# A minibinder against a *Methanosarcina* winged helix-turn-helix protein

The target is a winged helix-turn-helix domain-containing protein from *Methanosarcina* sp. Z-7115, possibly a single domain of it. Its site is largely helical, with nonpolar side chains flanked by lysines and arginines and bordered by strands.

Target sequence: MDMEDLNSKIGKTSRALYQKLEEGESALNRIISEKFSEGSSMDTEDLNLKIGEAAGVLYRRLEKGECTLSQIKNYLAENGFDASIAIMAIGWLAREDKIHAYKASNIWLLKLN

Starting binder, a 78-residue minibinder: SSEKLAALKALLKEFIASGEASPETKEQARKAIKVIEEKEEEEDTEEIIEEVFLIFVQSFPNPEQFWFFLQKFYILLN

The predicted pose of the binder on its target:
Amino acid sequence: MDMEDLNSKIGKTSRALYQKLEEGESALNRIISEKFSEGSSMDTEDLNLKIGEAAGVLYRRLEKGECTLSQIKNYLAENGFDASIAIMAIGWLAREDKIHAYKASNIWLLKLN
Amino acid sequence: SSEKLAALKALLKEFIASGEASPETKEQARKAIKVIEEKEEEEDTEEIIEEVFLIFVQSFPNPEQFWFFLQKFYILLN
Repeated sequence: MDMEDLNSKIGKTSRALYQKLEEGESALNRIISEKFSEGSSMDTEDLNLKIGEAAGVLYRRLEKGECTLSQIKNYLAENGFDASIAIMAIGWLAREDKIHAYKASNIWLLKLN
Repeated sequence: SSEKLAALKALLKEFIASGEASPETKEQARKAIKVIEEKEEEEDTEEIIEEVFLIFVQSFPNPEQFWFFLQKFYILLN
């Protein structure tokens, strides 16, 4: 589901929320436009495909035991996924209720549910 | 950069001010703002954004809010 589909399913009250966030989003969009002005383009389908692939790789790694965030980022980098995609893969699995993150001894750890 | 962290704080403050989030999710957003404020002068911006993400990853009760924020985190980390 892309973000426009999500927005269309958000009710009237939720739309008011996103309208109030618009000013912060405008500043963020300016920063993003500057970063992407050099011709990088990625549509939602390409991003979802990459995140899904990374999520599968991450899931299989976590079957072997819990990992720190640094270990996950390094492992996914070895498999061709940058740190942004690694974070998105964590989000993907968490949305599916397949993993959780917790902090122990000031270190973030991730494990399968 | 400080601009990314300021934008993230602003987004979190507006989220707290809205009526859309549960009390638990608002509390996690407040914790995230504290993390940003405590660390913005001392730590790498990407590490701070990642920590904010991890605070939130367990707190979003509905899929629409989750995807909205996930997109924002992706943008901030690129």

All structures and outcomes here are computed, and no binding was measured. Each mutant is compared with its parent, the best design up to that point.

## Helix 3 and the surface around target I87 and W108

The first mutant combines E14→A, S18→P and L54→I. In the parent, E14 grazes target K20 and L21, S18 lies against target L17, and L54 rests on target L69 and W108. The substitutions plainly reduce predicted affinity. The binder shifts, with A14 reaching target L21 and I54 keeping the leucine's partners. P18 loses its contact, and proline may also disturb helix 1.

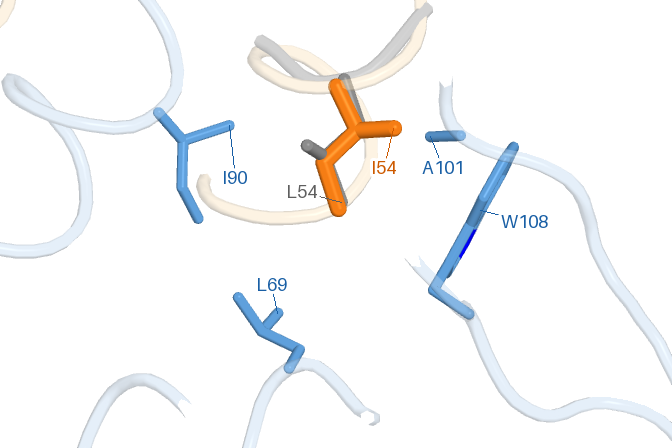
L54→I beside target L69, I90, A101 and W108, with the old side chain gray, the new one orange and target residues blue. In every panel, a dashed line is a polar contact in that particular model; the discussion ignores those that don't recur across predictions.

The next changes are K4→R, L54→E and E64→D. Binder K4 has no stable partner, E64 brushes target Y18, and L54 is packed as before. Set against the parent, this mutant is a far weaker predicted binder. No reliable pose emerges, plausibly because a carboxylate suits the nonpolar pocket at 54 poorly.

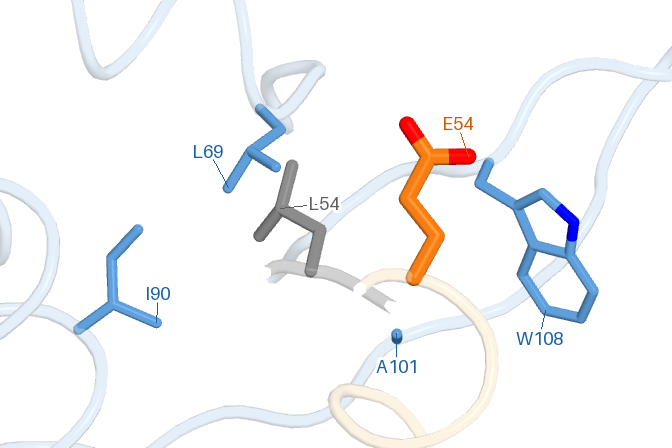
L54→E with target L69, I90, A101 and W108.

L54→E recurs with E50→H and E51→L. Binder E50 forms a salt bridge with target K73 and touches L69 and I87, while E51 pairs with target K103 and lies on W108. Under these changes, computed affinity falls steeply. The binder's placement is again uncertain, and the loss of the acids could add to any penalty at 54.

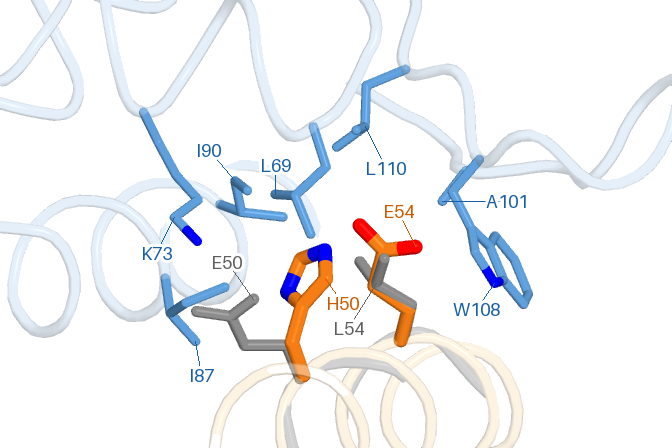
E50→H and L54→E, laid onto the parent's pose, with target L69, K73, I87, I90 and W108.

F53→N and E64→W replace a ring seated on target I87, I90 and G91 and the glutamate near target Y18. The mutant is predicted to bind much more loosely, and no dependable complex is found. Glycine leaves room on a helix surface that a ring can cover and asparagine probably cannot, although W64 may also interfere.

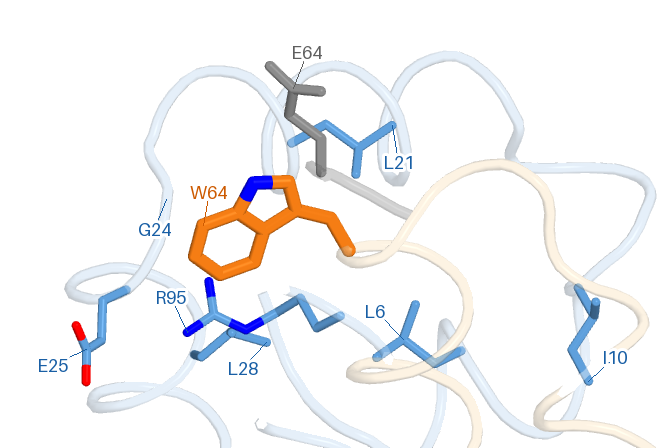
E64→W with target L6, I10, L21, E25, L28 and R95.

F53→M removes the same ring, while Q71→F replaces a binder residue with no consistent contact. The pair strongly disfavors modelled binding and leaves the pose unresolved. With the preceding mutant, this suggests that position 53 needs a ring's shape as well as its hydrophobicity, though it is never changed alone.

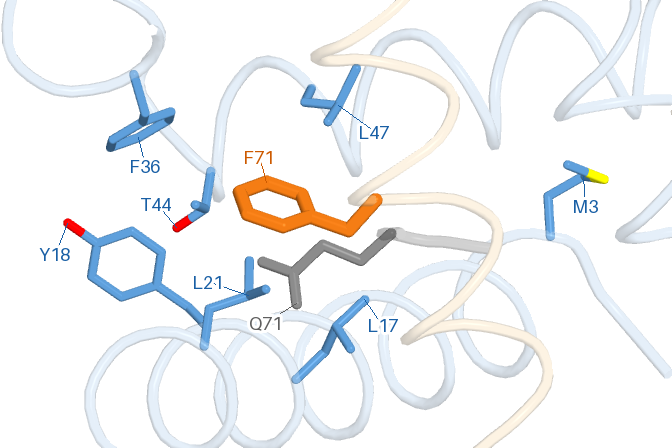
Q71→F with target L17, Y18, L21, F36, T44 and L47.

## Helix 4 and the adjoining contacts

E20→K, W67→D and F68→K come together. Binder E20 hydrogen-bonds to target S14 and touches T13 and L17, W67 lies on target W92 and R95, and F68 meets target L21. The substitutions are about neutral for predicted affinity, and the parent stays. In a shifted pose, neither lysine finds a partner, but D67 forms a salt bridge with target R95, which may offset the lost packing.

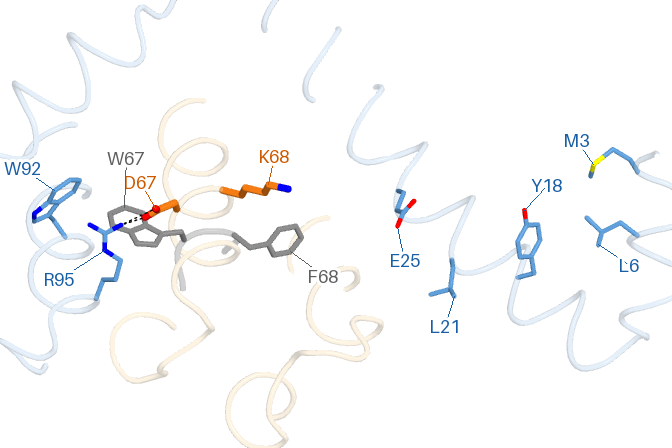
W67→D and F68→K with target Y18, L21, E25, W92 and R95.

E50→S and F68→M alter the binder's partners for target K73 and L21, respectively. This mutant is a weaker binder than the parent in the prediction. The pose moves, S50 keeps only a hydrogen bond to target K73, and M68 disengages. Since F68 was just replaced without net cost, the lost salt bridge and packing at 50 are the likelier cause.

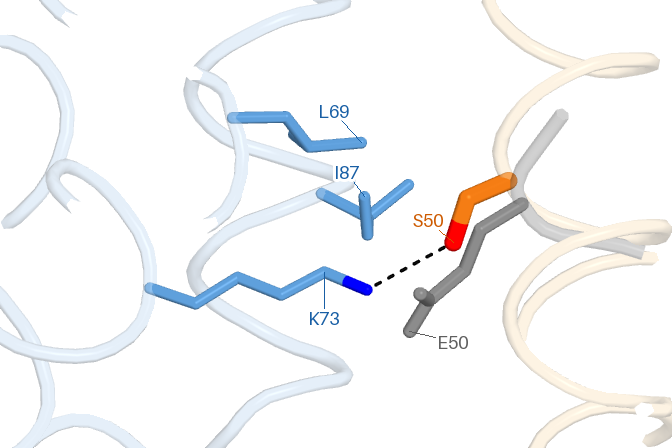
E50→S with target L69, K73 and I87.

F15→W, F66→L and F68→L exchange phenylalanines that, in turn, skim target L17 and L21, cover target G91 and R95, and touch target L21. Computed affinity hardly moves, so the parent is retained. W15 and L68 make no lasting contact, and L66 only grazes target A94. The binder resettles with W67 on target M88 and G91, perhaps compensating.

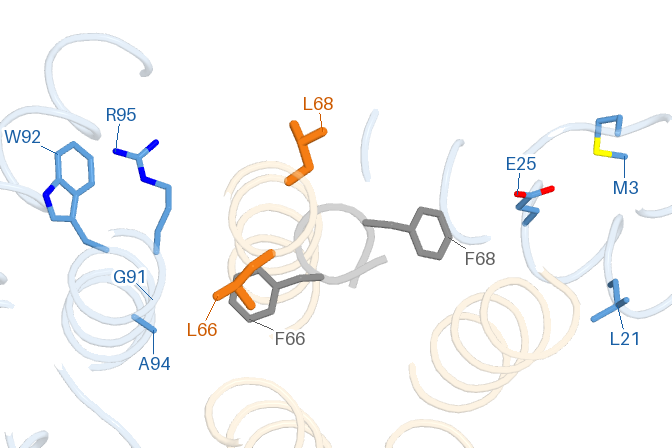
F66→L and F68→L with target L21, G91, W92, A94 and R95.

A10→E and Q71→Y change binder positions that lack steady contacts. The mutant is predicted to bind more tightly and becomes the parent. The pose adjusts, with Y71 packing on target L47 and binder V57 reaching target A94, while E10 stays free. The tyrosine's added packing is the likelier source of the gain. The earlier phenylalanine at 71 came with the loss of F53, so it says little against a ring here.

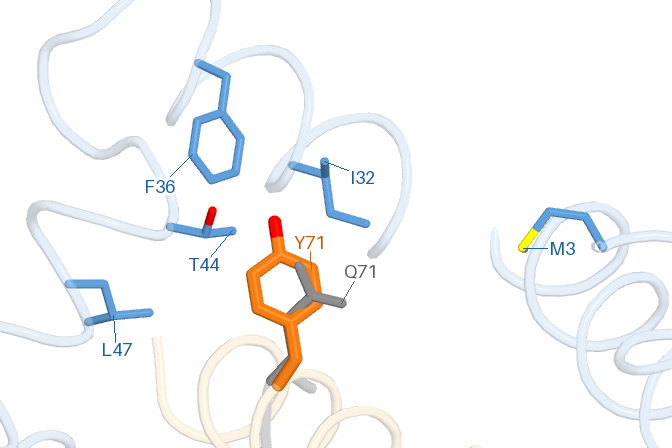
Q71→Y with target I32, F36, T44 and L47.

## The loop at 58 and its flanking helices

Q58→P and W67→Q replace binder residues resting on target H100 and W92, respectively. Together they disfavor predicted binding. P58 makes no stable contact, Q67 only brushes target N48 and W92, and binder F53 leaves target I90. Proline may constrain the loop unhelpfully, but the two effects cannot be separated.

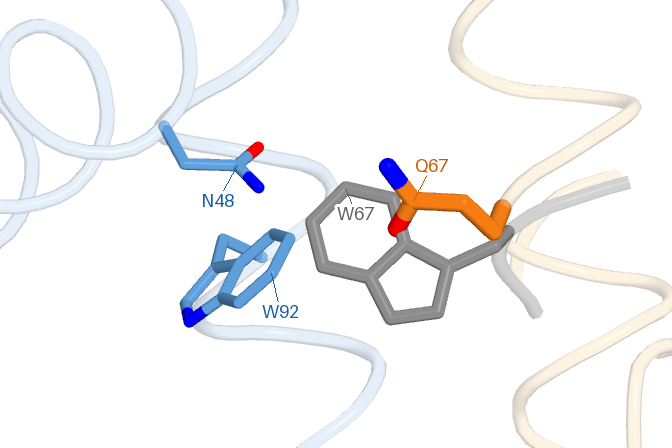
W67→Q with target N48 and W92.

I55→K and L70→V alter the binder's contacts with target W108 and M88, respectively. The substitutions greatly reduce modelled affinity. Both new residues keep those partners, but the pose shifts and binder E50, F53 and V57 lose contacts. A lysine near target K103, or a shorter side chain at 70, could be responsible.

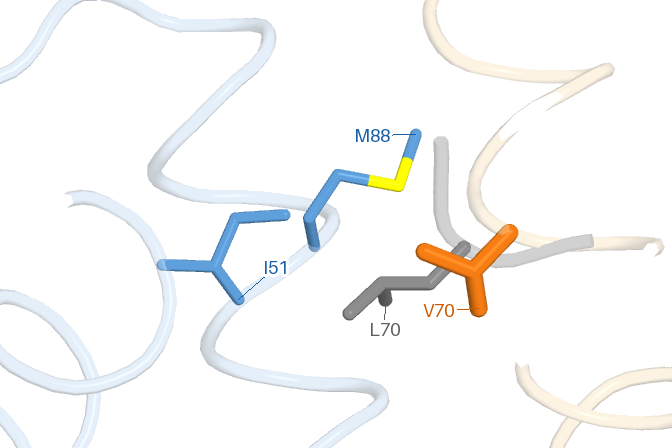
L70→V with target I51 and M88, the old binder laid onto the new pose.

E14→D changes a binder residue now without a partner, and L77→V one that packs on target S84 and I87. The mutant is a weaker predicted binder than its parent. D14 remains free, and in the altered pose V77 scarcely reaches target S84. Valine is probably too short for this patch, and both new residues are less suited to helices.

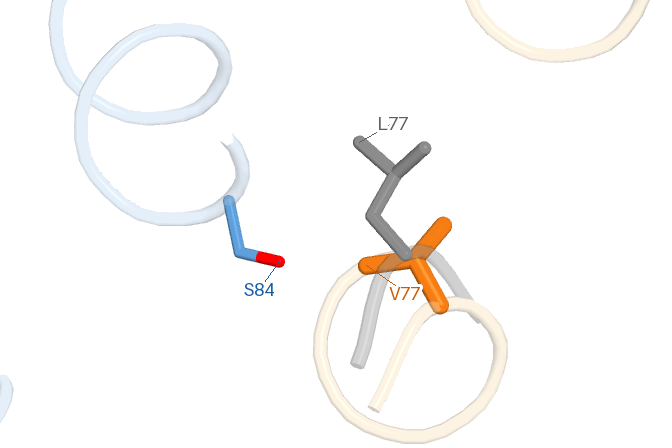
L77→V with target S84, the old binder laid onto the new pose.

In the parent for S18→N, E20→K and W67→H, only W67 of these binder residues holds a contact, with target W92. Expected affinity moves downward. H67 still meets target W92, and N18 and K20 stay free, so the local contacts do not explain the decline. The binder does shift, drawing F53 off target I90.

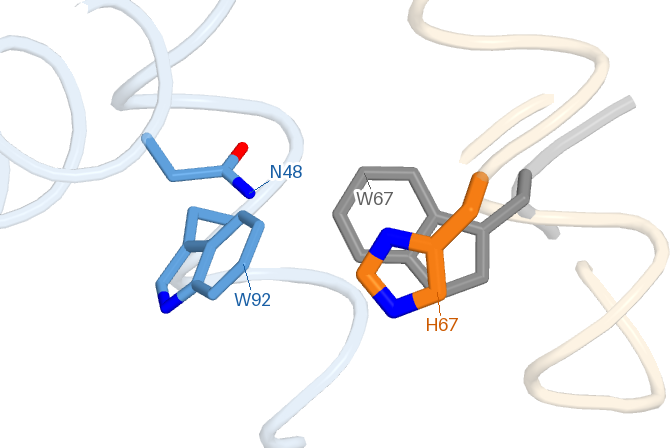
W67→H with target N48 and W92.

F66→W enlarges the binder ring on target G91 and R95, and I75→R replaces the residue against target I32. The mutant is modelled as binding more loosely. W66 adds packing on target A94 and a hydrogen bond to the G91 backbone, and R75 moves to target I31. Binder F53, however, loses target G91, suggesting that the larger ring displaces helix 3; the new charge on a nonpolar patch may also cost.

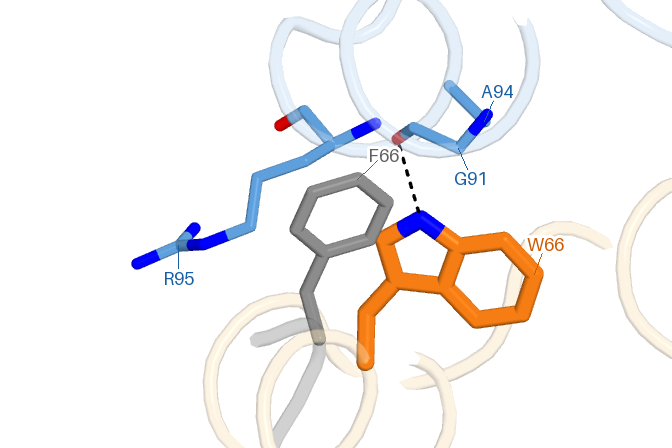
F66→W with target G91, A94 and R95, the old binder laid onto the new pose.

## The binder's C-terminus and central helices

I55→L, K72→V and N78→Q follow. Binder I55 lies on target W108, K72 now has no steady partner, and N78 hydrogen-bonds to target S84. The combination favors predicted binding and is carried forward. L55 stays on target W108, V72 packs on target L28, and Q78 keeps the hydrogen bond while reaching target K35. Binder E3 also pairs with target R30. Added contact with little given up probably explains the gain.

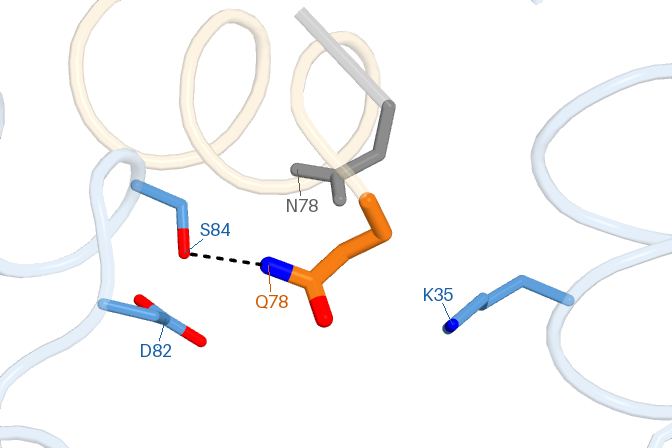
N78→Q with target K35, D82 and S84.

L54→Q, L76→Q and Q78→K affect the binder leucine on target L69 and W108, a leucine grazing target L28 and I31, and the newly placed glutamine. The substitutions sharply reduce computed affinity, and no trustworthy pose results. A polar residue at 54 again accompanies a large drop, although repulsion between binder K78 and target K35 could contribute.

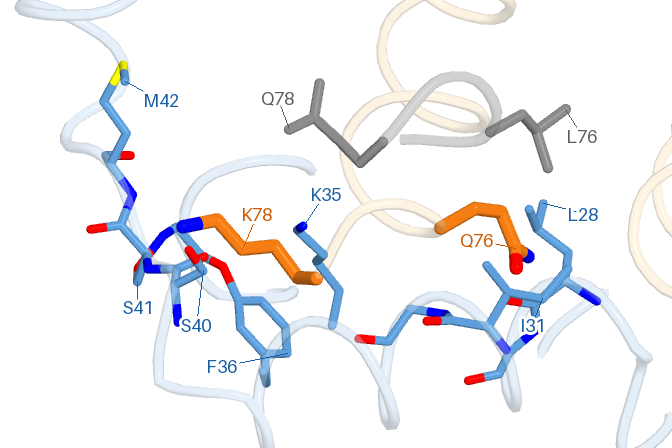
Q78→K and L76→Q, laid onto the parent's pose, with target L28, I31, I32, K35 and M42.

E51→D, V57→A and W67→Q each shorten a side chain. Binder E51 meets target K103 and W108, V57 lightly touches target G91 and A94, and W67 covers target W92 and R95. The mutant is a stronger predicted binder and replaces the parent. D51 keeps the salt bridge and hydrogen-bonds to target W108, A57 sits on target G91, and Q67 hydrogen-bonds to target N48. Binder F53, L54 and F66 gain packing on target M88, I90 and W92, respectively, suggesting that smaller neighbors let them seat more closely. W67→Q also appeared in a weaker mutant, so any benefit from it seems to depend on context.

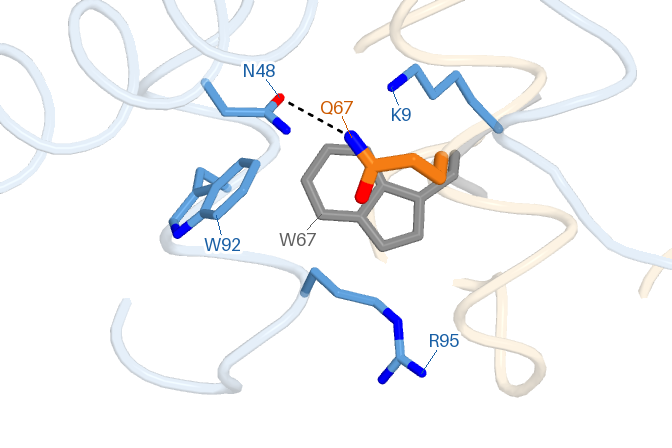
W67→Q with target K9, N48, W92 and R95.

## The assembled interface

This last mutant is the best overall, with a confidently modelled interface and far better predicted binding than the start. It carries A10→E, E51→D, I55→L, V57→A, W67→Q, Q71→Y, K72→V and N78→Q.

Final binder: SSEKLAALKELLKEFIASGEASPETKEQARKAIKVIEEKEEEEDTEEIIEDVFLLFAQSFPNPEQFQFFLYVFYILLQ

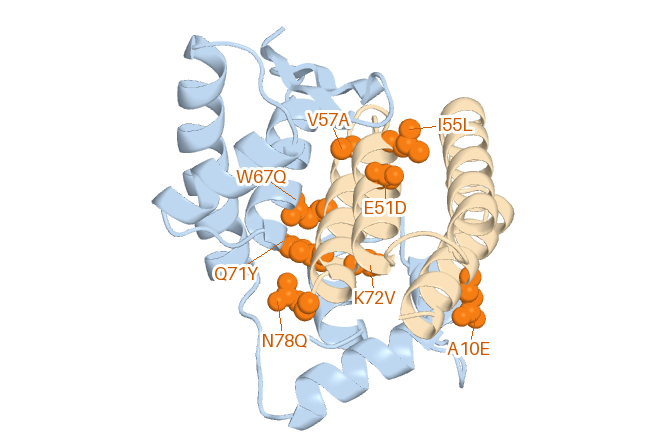
The final complex, with the target pale blue, the binder pale orange and side chains that differ from the start as orange spheres.

Because changes always came in groups, preferences at single positions are inferences. The predictions favor a nonpolar core of binder F53 and L54 against target I87, M88, I90, G91 and W108, with a small residue at 57 and an aliphatic one at 55. Acids at binder 50 and 51 suit target K73 and K103. Along helix 4, they favor leucines at 70 and 77, tyrosine at 71 beside target L47 and N48, and aliphatic residues at 72 and 75 for target L28 and I32. Phenylalanine at 66 and glutamines at 67 and 78 complete the face, with 67 and 68 appearing relatively tolerant.

The predictions disfavor polar residues at binder 54, loss of the ring at 53 or the acid at 50, and shortening of 70 or 77. More tentatively, they also argue against positive charge at 55, 75 or 78, tryptophan at 66, and proline at 18 or 58.